Designing a nanobody against a Siphonobacter antibiotic biosynthesis monooxygenase

The target is antibiotic biosynthesis monooxygenase from Siphonobacter, possibly a single domain of it: MYPSMNSSDESHLIITIQSKPEHQTQIRELLLAQVDPIRREAGCLYYNLFQPTEDLHTFIILTGWATKEALDVHQSQPQAIRVVGQLTPLLARPIQSLSTRRLSENPV

The starting nanobody, numbered sequentially along its chain like the target, is: QVQLVESGGGLVQAGGSLRLSCAASGFLFRFYSLGWYRQAPGKEREFVAAIRKIDGSTYYADSVKGRFTISRDNAKNTVYLQMNSLKPEDTAVYYCAVMAGAEGEELKRADYWGQGTQVTVSS

The two are predicted to dock like this:
Amino acid sequence: MYPSMNSSDESHLIITIQSKPEHQTQIRELLLAQVDPIRREAGCLYYNLFQPTEDLHTFIILTGWATKEALDVHQSQPQAIRVVGQLTPLLARPIQSLSTRRLSENPV
Amino acid sequence: QVQLVESGGGLVQAGGSLRLSCAASGFLFRFYSLGWYRQAPGKEREFVAAIRKIDGSTYYADSVKGRFTISRDNAKNTVYLQMNSLKPEDTAVYYCAVMAGAEGEELKRADYWGQGTQVTVSS
């Protein structure tokens, strides 16, 4: 059963990471290593990593946080800052983000 | 869709001031160092100023030190360039850029650019 949260306080992001062709394996490993530690952070509702089936150079992260403050704390972590710094020279473009609002209720 | 949109350019007399803005969207703005570059007609694009991610350290080309100030507002996803004591040689198209160097070297290369805003300084 998922916890009941006030959706107006939540922060949800769709993150798109597009690798240079020669760096996709390094990026995949780096991103996978972050999943479990991030899921354990206070306020993390979910953190899921995806790859389009027809595009091995793109990575998509769907992530939700209980409050703006929780997301801010996550983004201020030294590890988060270091990982983005390590990714940046390996990417075809800056890490894209789209802020979203949850419209549906969590499943029971 | 990464977007950088410059504004605030215009015509100004020598000795005057302008403030440029760069509105950013579609990427994790706070995690990137940002810069301003300029290109005068017939010249290569040149570095003007940069502001580092995280600590906000600033860097300036020698030709603009003491006259130009770069700043950023992470809440508004915006970077600014305050230009004072303008000279005719500051005439150029000014571009906002996302810096893409490795950690510790992020100011060496700009990978993504805005469309630019024209600054013209008359004597």
């Amino acid at each position: 059963m998922y916890p009941s949260m006030n959706s107006s306080d939540e922060s949800h992001l769709i993150i798109t990471i597009q690798s240079k062709p020669e760096h996709q394996t390094q990026i995949r490993e780096l991103l996978l290593a972050q999943v479990d530690p991030i899921r354990r952070e206070a306020g993390c509702l979910y953190y899921n990593l995806f790859q389009p089936t027809e595009d091995l150079h793109t990575f998509i992260i769907l992530t939700g946080w209980a409050t703006k403050e929780a997301l801010d704390v996550h983004q201020s972590q030294p590890q988060a800052i270091r990982v983005v710094g390590q990714l940046t020279p390996l990417l075809a473009r800056p890490i894209q983000s789209l802020s979203t609002r949850r419209l549906s209720e969590n499943p029971v | 869709q990464v977007q950088l949109v410059e504004s605030g350019g215009g015509l100004v007399q020598a000795g005057g001031s302008l403030r440029l803005s760069c509105a950013a969207s579609g990427f994790l703005f706070r995690f990137y160092s940002l810069g301003w570059y300029r290109q005068a007609p017939g010249k290569e694009r040149e570095f003007v100023a940069a502001i580092r991610k995280i600590d906000g350290s600033t860097y300036y080309a020698d030709s603009v030190k003491g006259r130009f100030t770069i700043s950023r507002d992470n809440a508004k996803n915006t970077v600014y360039l305050q230009m004072n004591s303008l000279k005719p040689e500051d005439t150029a198209v000014y571009y906002c850029a996302v810096m893409a160097g490795a950690e510790g070297e992020e100011l060496k290369r700009a990978d993504y650019w805005g469309q630019g805003t024209q600054v013209t300084v008359s004597s």

Every structure and binding effect described here is computed, and none is measured.

1. What happens when the binder takes L28->Y/E103->Q, in CDR1 and CDR3 respectively? The design comes out far behind in the prediction, and the starting sequence remains the baseline. L28 shares a backbone hydrogen bond with target I95 and rests against I95 and S97, while E103 only grazes target R82 and G85. The mutant has no reliable pose. Tyrosine may be too bulky for the leucine's place, but the effects of the two mutations cannot be separated.

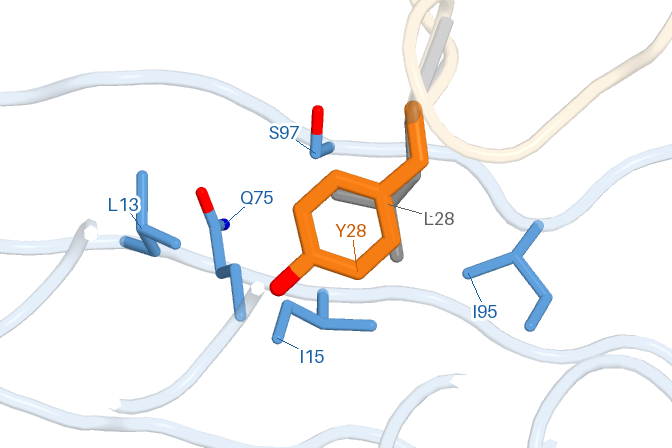
L28->Y is shown near target L13, I15, Q75, I95 and S97, with the old side chain gray, the new one orange and the target's residues blue. The close-ups each come from a single predicted structure, whose polar contacts are dashed; the text goes by what most predictions agree on, which may be fewer bonds.

2. How does G26->T fare in CDR1? It is predicted to be strongly deleterious and is dropped. The backbone of G26 hydrogen-bonds to that of S97, in a target strand, whereas the threonine design yields no trustworthy placement. Glycine can adopt backbone angles that other residues find costly, and this loop may depend on that freedom.

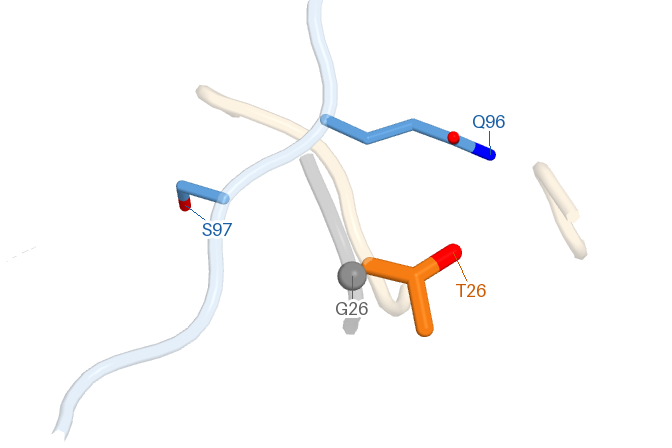
G26->T is shown beside target Q96 and S97.

3. What does an added hydroxyl do in CDR1, with F31->Y? The mutation is predicted to be neutral, so the baseline stands. Both rings lie against Q75, I81 and V84 on the target's helical surface. Tyrosine adds a hydrogen bond to the Q75 backbone, which perhaps only repays the cost of taking its hydroxyl out of water.

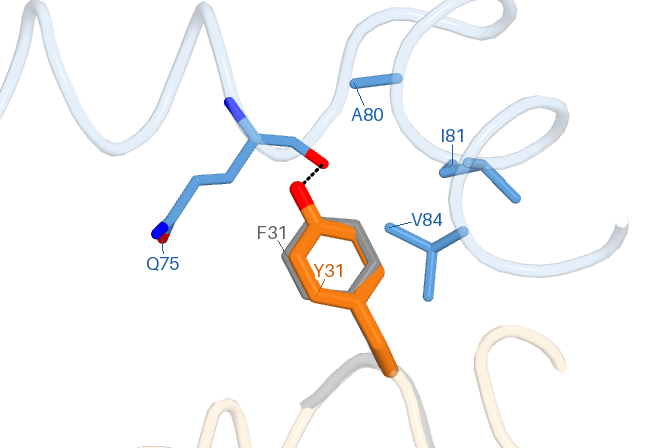
F31->Y is shown with target Q75, A80, I81 and V84.

4. What about a longer side chain in CDR3, A100->M? This design comes out ahead in the prediction and becomes the baseline. Alanine hardly reaches target T88 and P89, but methionine settles against T88, R93 and P94. Its flexible, nonpolar chain probably fills space that alanine leaves open between the target's helix and loop.

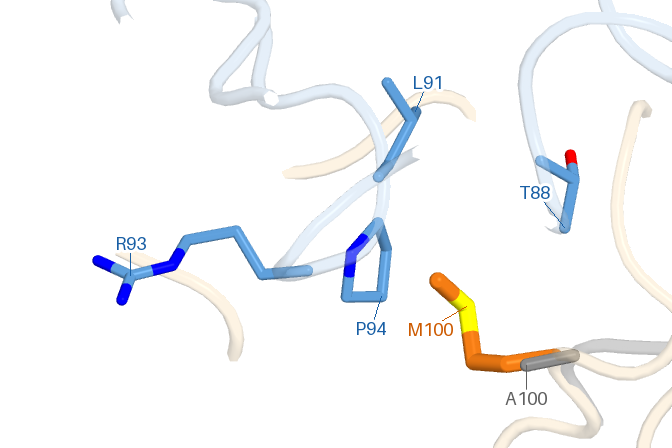
A100->M is shown with target T88, L91, R93 and P94.

5. How does trading a ring for an acid, Y112->E in CDR3, turn out? It is predicted to be beneficial and is carried forward with M100. Tyrosine hydrogen-bonds to target R93 and leans on R93 and P94. Glutamate keeps the P94 contact and forms a salt bridge with R93, a charge pairing that plausibly explains the gain. Meanwhile, binder R109 gains a hydrogen bond to the backbone of target A92, and framework residue V2 leaves target P94.

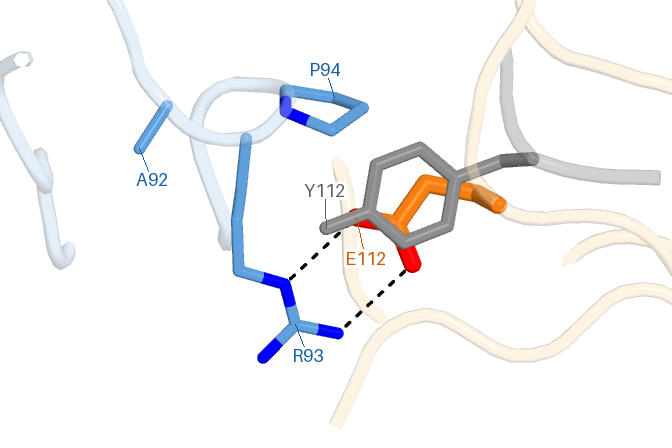
Y112->E is shown with target A92, R93 and P94.

6. What follows from F27->N in CDR1? The prediction puts this design far behind, and it is set aside. F27 lies against target P94, a natural pairing because aromatic faces sit well on proline rings. With the small, polar asparagine, no dependable pose emerges, suggesting that the phenylalanine helps seat the loop.

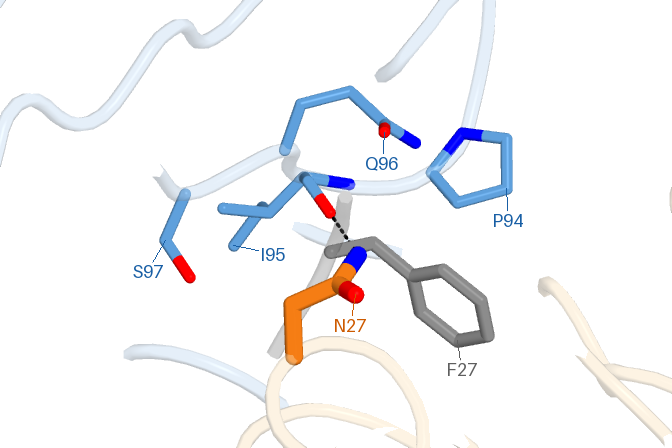
F27->N is shown near target P94, I95, Q96 and S97.

7. And what of a larger ring combined with an amide, F27->W/E112->Q? The pair is predicted to be deleterious, and neither mutation is kept. W27 trades the contact with target P94 for Q75, I95 and S97, and hydrogen-bonds to the I95 backbone. Binder G26 and L28 lose their backbone bonds to the target. Q112 still touches P94 but has no charge to pair with R93. Either loss could outweigh the new contacts made by binder Y32, M100 and R109, so neither mutation can be singled out.

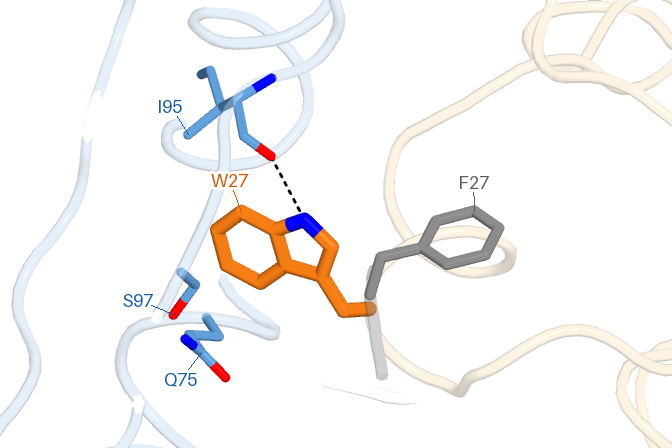
F27->W is shown with target Q75, I95 and S97, with the old binder laid onto the new pose.

8. Where does G26->N leave the design? It comes out behind in the prediction, and glycine stays. Asparagine preserves the backbone bond to target S97, and binder V2 moves from target Q96 to P94, so the contacts do not readily explain the decline. Asparagine tolerates glycine-like backbone angles better than threonine does, which may be why this setback is milder.

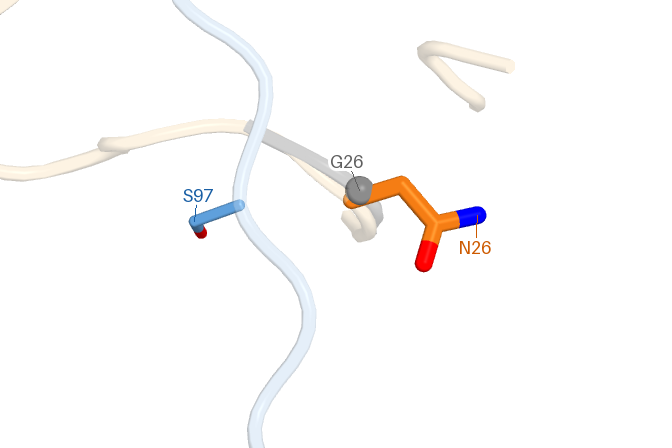
G26->N is shown beside target S97.

9. What is the effect of I54->M in CDR2? The mutation is predicted to be neutral and is not adopted. Isoleucine and methionine both rest on target I81. This spot seems to accept either a branched or an unbranched nonpolar side chain.

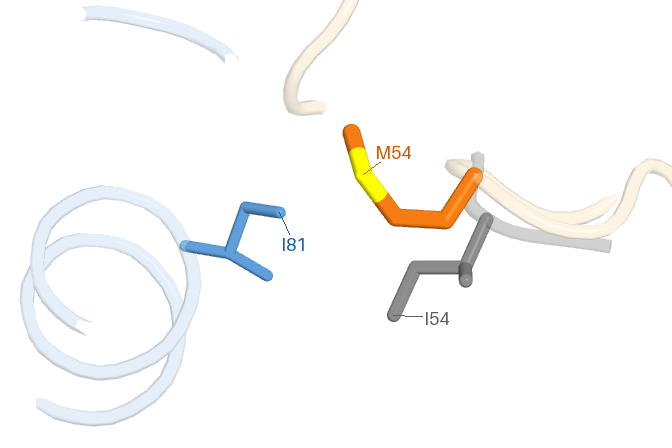
I54->M is shown beside target I81.

10. What if a side chain is removed altogether, as in F27->G? The predicted effect is strongly deleterious, leaving the baseline unchanged. The contact with target P94 disappears, and glycine merely brushes S97. Taken with the asparagine result, this suggests that position 27 needs nonpolar bulk, whether to cover the proline or to shape CDR1.

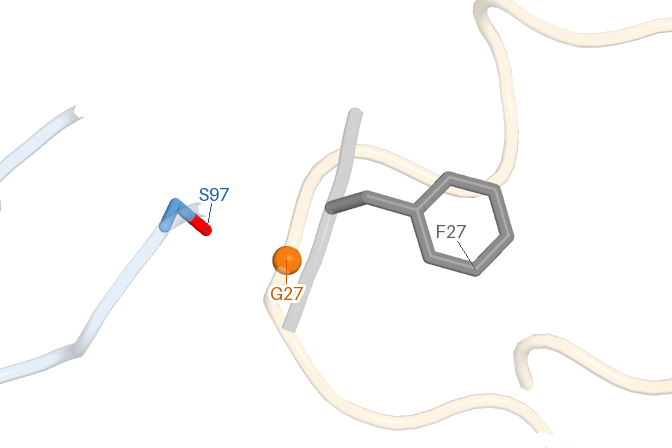
F27->G is shown near target S97, with the old binder laid onto the new pose.

11. How does the binder respond to F31->Q? It falls behind in the prediction, so phenylalanine is retained. In this baseline, F31 covers target Q75, A80, I81 and V84. Glutamine hydrogen-bonds to the Q75 backbone, as tyrosine does, but packs only against V84. Binder R30 also stops resting on Q75, while Y32 gains contact with target I95. The broad ring appears to matter more than the hydrogen bond.

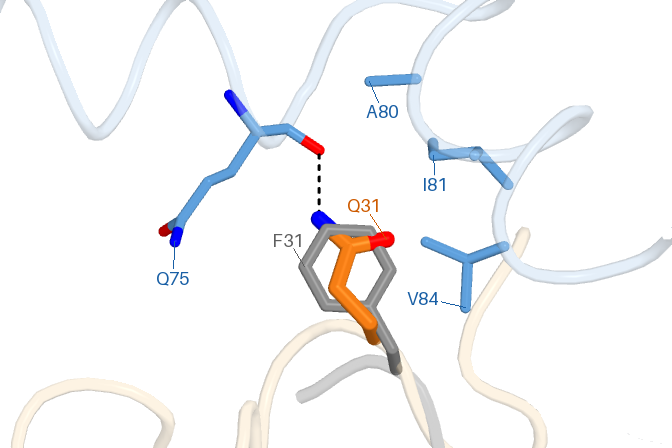
F31->Q is shown with target Q75, A80, I81 and V84.

12. What comes of R109->Y in CDR3? This mutation is predicted to be deleterious and is discarded. R109 sits near the like-charged target K20, but it also hydrogen-bonds to the backbone of target L91 and A92. Tyrosine makes no lasting contact. Binder E112 loses its contact with target P94, although binder V2 and A110 move onto that proline. The lost bonds seem to count for more than any relief from repulsion.

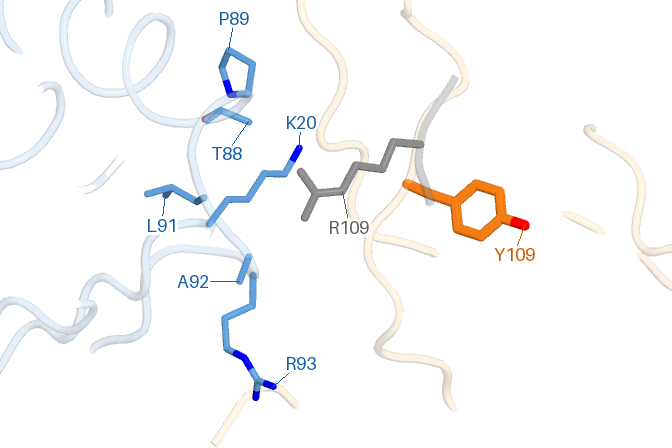
R109->Y is shown near target K20, T88, P89, L91, A92 and R93.

13. How does a smaller, polar residue do there, with R109->N? It comes out behind in the prediction, and arginine stays. Asparagine likewise finds no stable partner on the target, and binder V2 loses touch with target Q96. Arginine's long reach and hydrogen-bond donors probably suit the backbone of the target's loop better than either replacement.

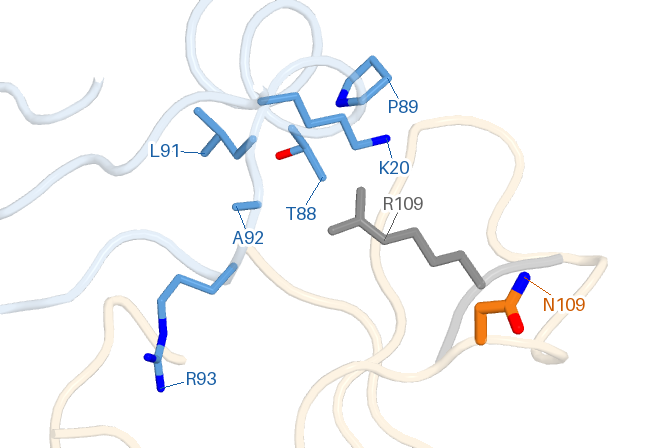
R109->N is shown near target K20, T88, P89, L91, A92 and R93.

14. What happens with K53->P/M99->I, in CDR2 and CDR3 respectively? Together they are predicted to be beneficial, and both join M100 and E112 in the baseline. K53 only skims target G85, and P53, M99 and I99 make no persistent target contact. The changes appear elsewhere: binder Y32 gains a hydrogen bond to target T88 and contact with I95, and binder M100 reaches target L91. Binder R109 loses both its closeness to target K20 and its bond to L91, and binder V2 leaves target Q96. The new residues may stiffen or reposition the loops, but neither can be credited alone.

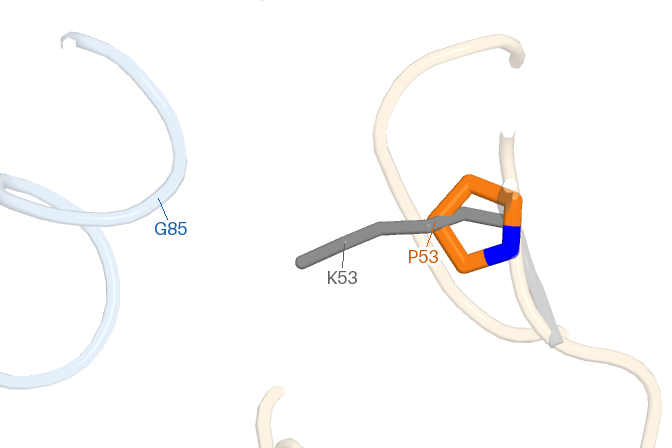
K53->P is shown near target G85.

15. What does a nonpolar side chain do at position 26, with G26->L? The design lands behind in the prediction and is not kept. The pose shifts as L26 gives up the backbone bond to target S97 and settles on P94, as does binder V2. Binder F27 moves from P94 to target I95 and S97, and binder L28 loses its bond to I95 and its contact with S97. The new packing apparently cannot make up for the lost backbone pairing.

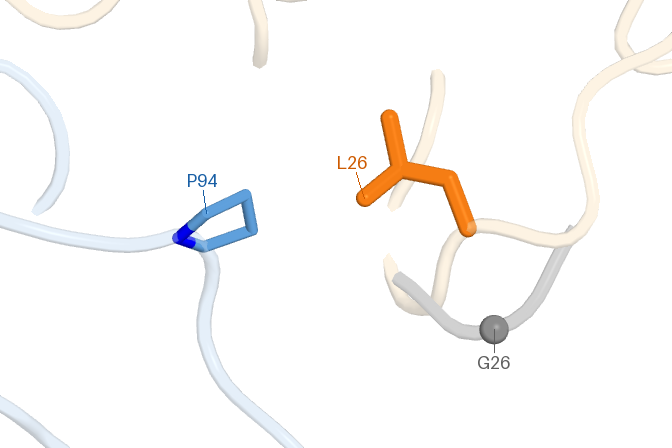
G26->L is shown with target P94, with the old binder laid onto the new pose.

16. What does the reversion E112->Y do in the present baseline? It is predicted to be deleterious, so glutamate remains. Tyrosine rests on target R93 and P94, and binder V2 returns to P94, but the salt bridge is gone. This mirrors design 5 and supports the inference that R93 is best met by a negative charge.

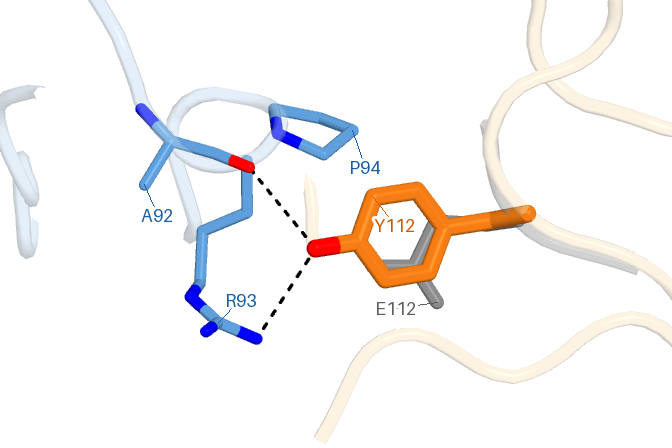
E112->Y is shown with target A92, R93 and P94.

17. How does R30->W play out in CDR1? The prediction places it behind the baseline, which is retained. R30 forms a salt bridge with target D72, hydrogen-bonds to Q75 and S76, and lies along Q75. Tryptophan keeps only the Q75 interactions, and binder F27 loses contact with target P94. This polar, acidic patch seems better served by a flexible cation than by a large ring.

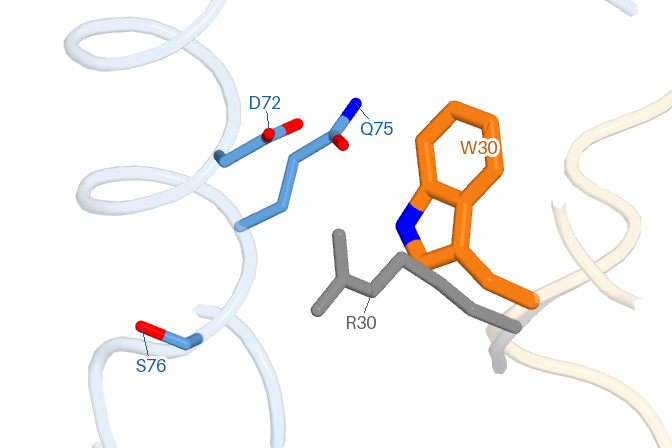
R30->W is shown with target D72, Q75 and S76.

18. What about exchanging one nonpolar residue for another, M100->I? The mutation is predicted to be strongly deleterious, and methionine stays. M100 spans target T88, L91, A92, R93 and P94, whereas isoleucine reaches only R93 and P94. Binder Y32 also loses its hydrogen bond and packing with T88. Isoleucine is shorter and branches near the backbone, so the site probably depends on length and flexibility as well as nonpolar character.

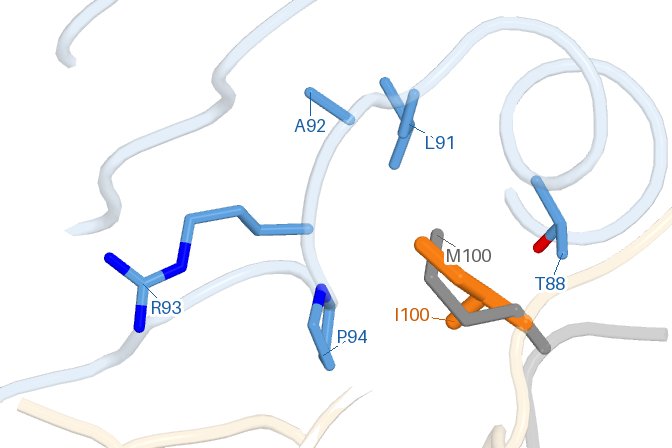
M100->I is shown with target T88, L91, A92, R93 and P94.

The best overall is design 14, which carries K53->P/M99->I/A100->M/Y112->E and comes out far ahead of the start in the prediction, with a confidently modelled interface: QVQLVESGGGLVQAGGSLRLSCAASGFLFRFYSLGWYRQAPGKEREFVAAIRPIDGSTYYADSVKGRFTISRDNAKNTVYLQMNSLKPEDTAVYYCAVIMGAEGEELKRADEWGQGTQVTVSS

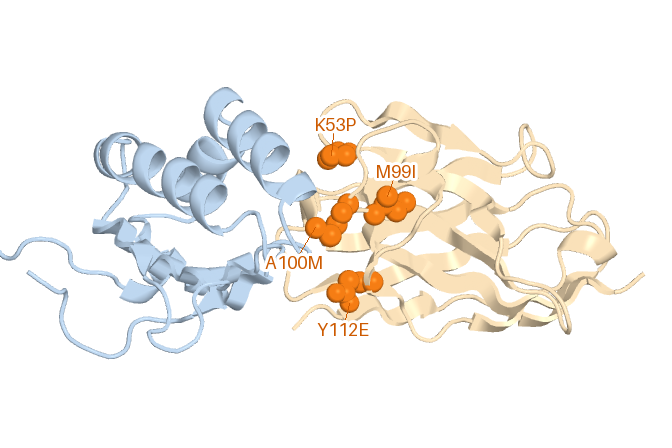
The whole final complex is shown with the target pale blue, the binder pale orange and the side chains that differ from the start as orange spheres.

So what does this target want from a binder? Along its I95 to S97 stretch, the predictions favor backbone pairing with CDR1, using glycine at binder position 26 and the original leucine at 28. Target P94 is a hub for packing, surrounded by binder F27, Y32, V98, M100 and E112, with Y32 also hydrogen-bonding to target T88 and the I95 backbone. On the helical surface, the predictions favor phenylalanine or tyrosine at binder position 31 and isoleucine or methionine at 54.

They also favor a long, unbranched methionine at 100 and complementary charges at two sites, binder R30 against target D72 and binder E112 against target R93. P53 and I99 are favored as a pair, apparently through indirect effects. Arginine is preferred at 109 in the baseline where it is tested, although it is not among the final design's main contacts.

The predictions argue against replacing G26, shrinking F27, losing the ring at 31, putting a short or branched residue at 100, or giving up either salt bridge. An added contact is not expected to help when it comes at the cost of CDR1's backbone pairing with the target.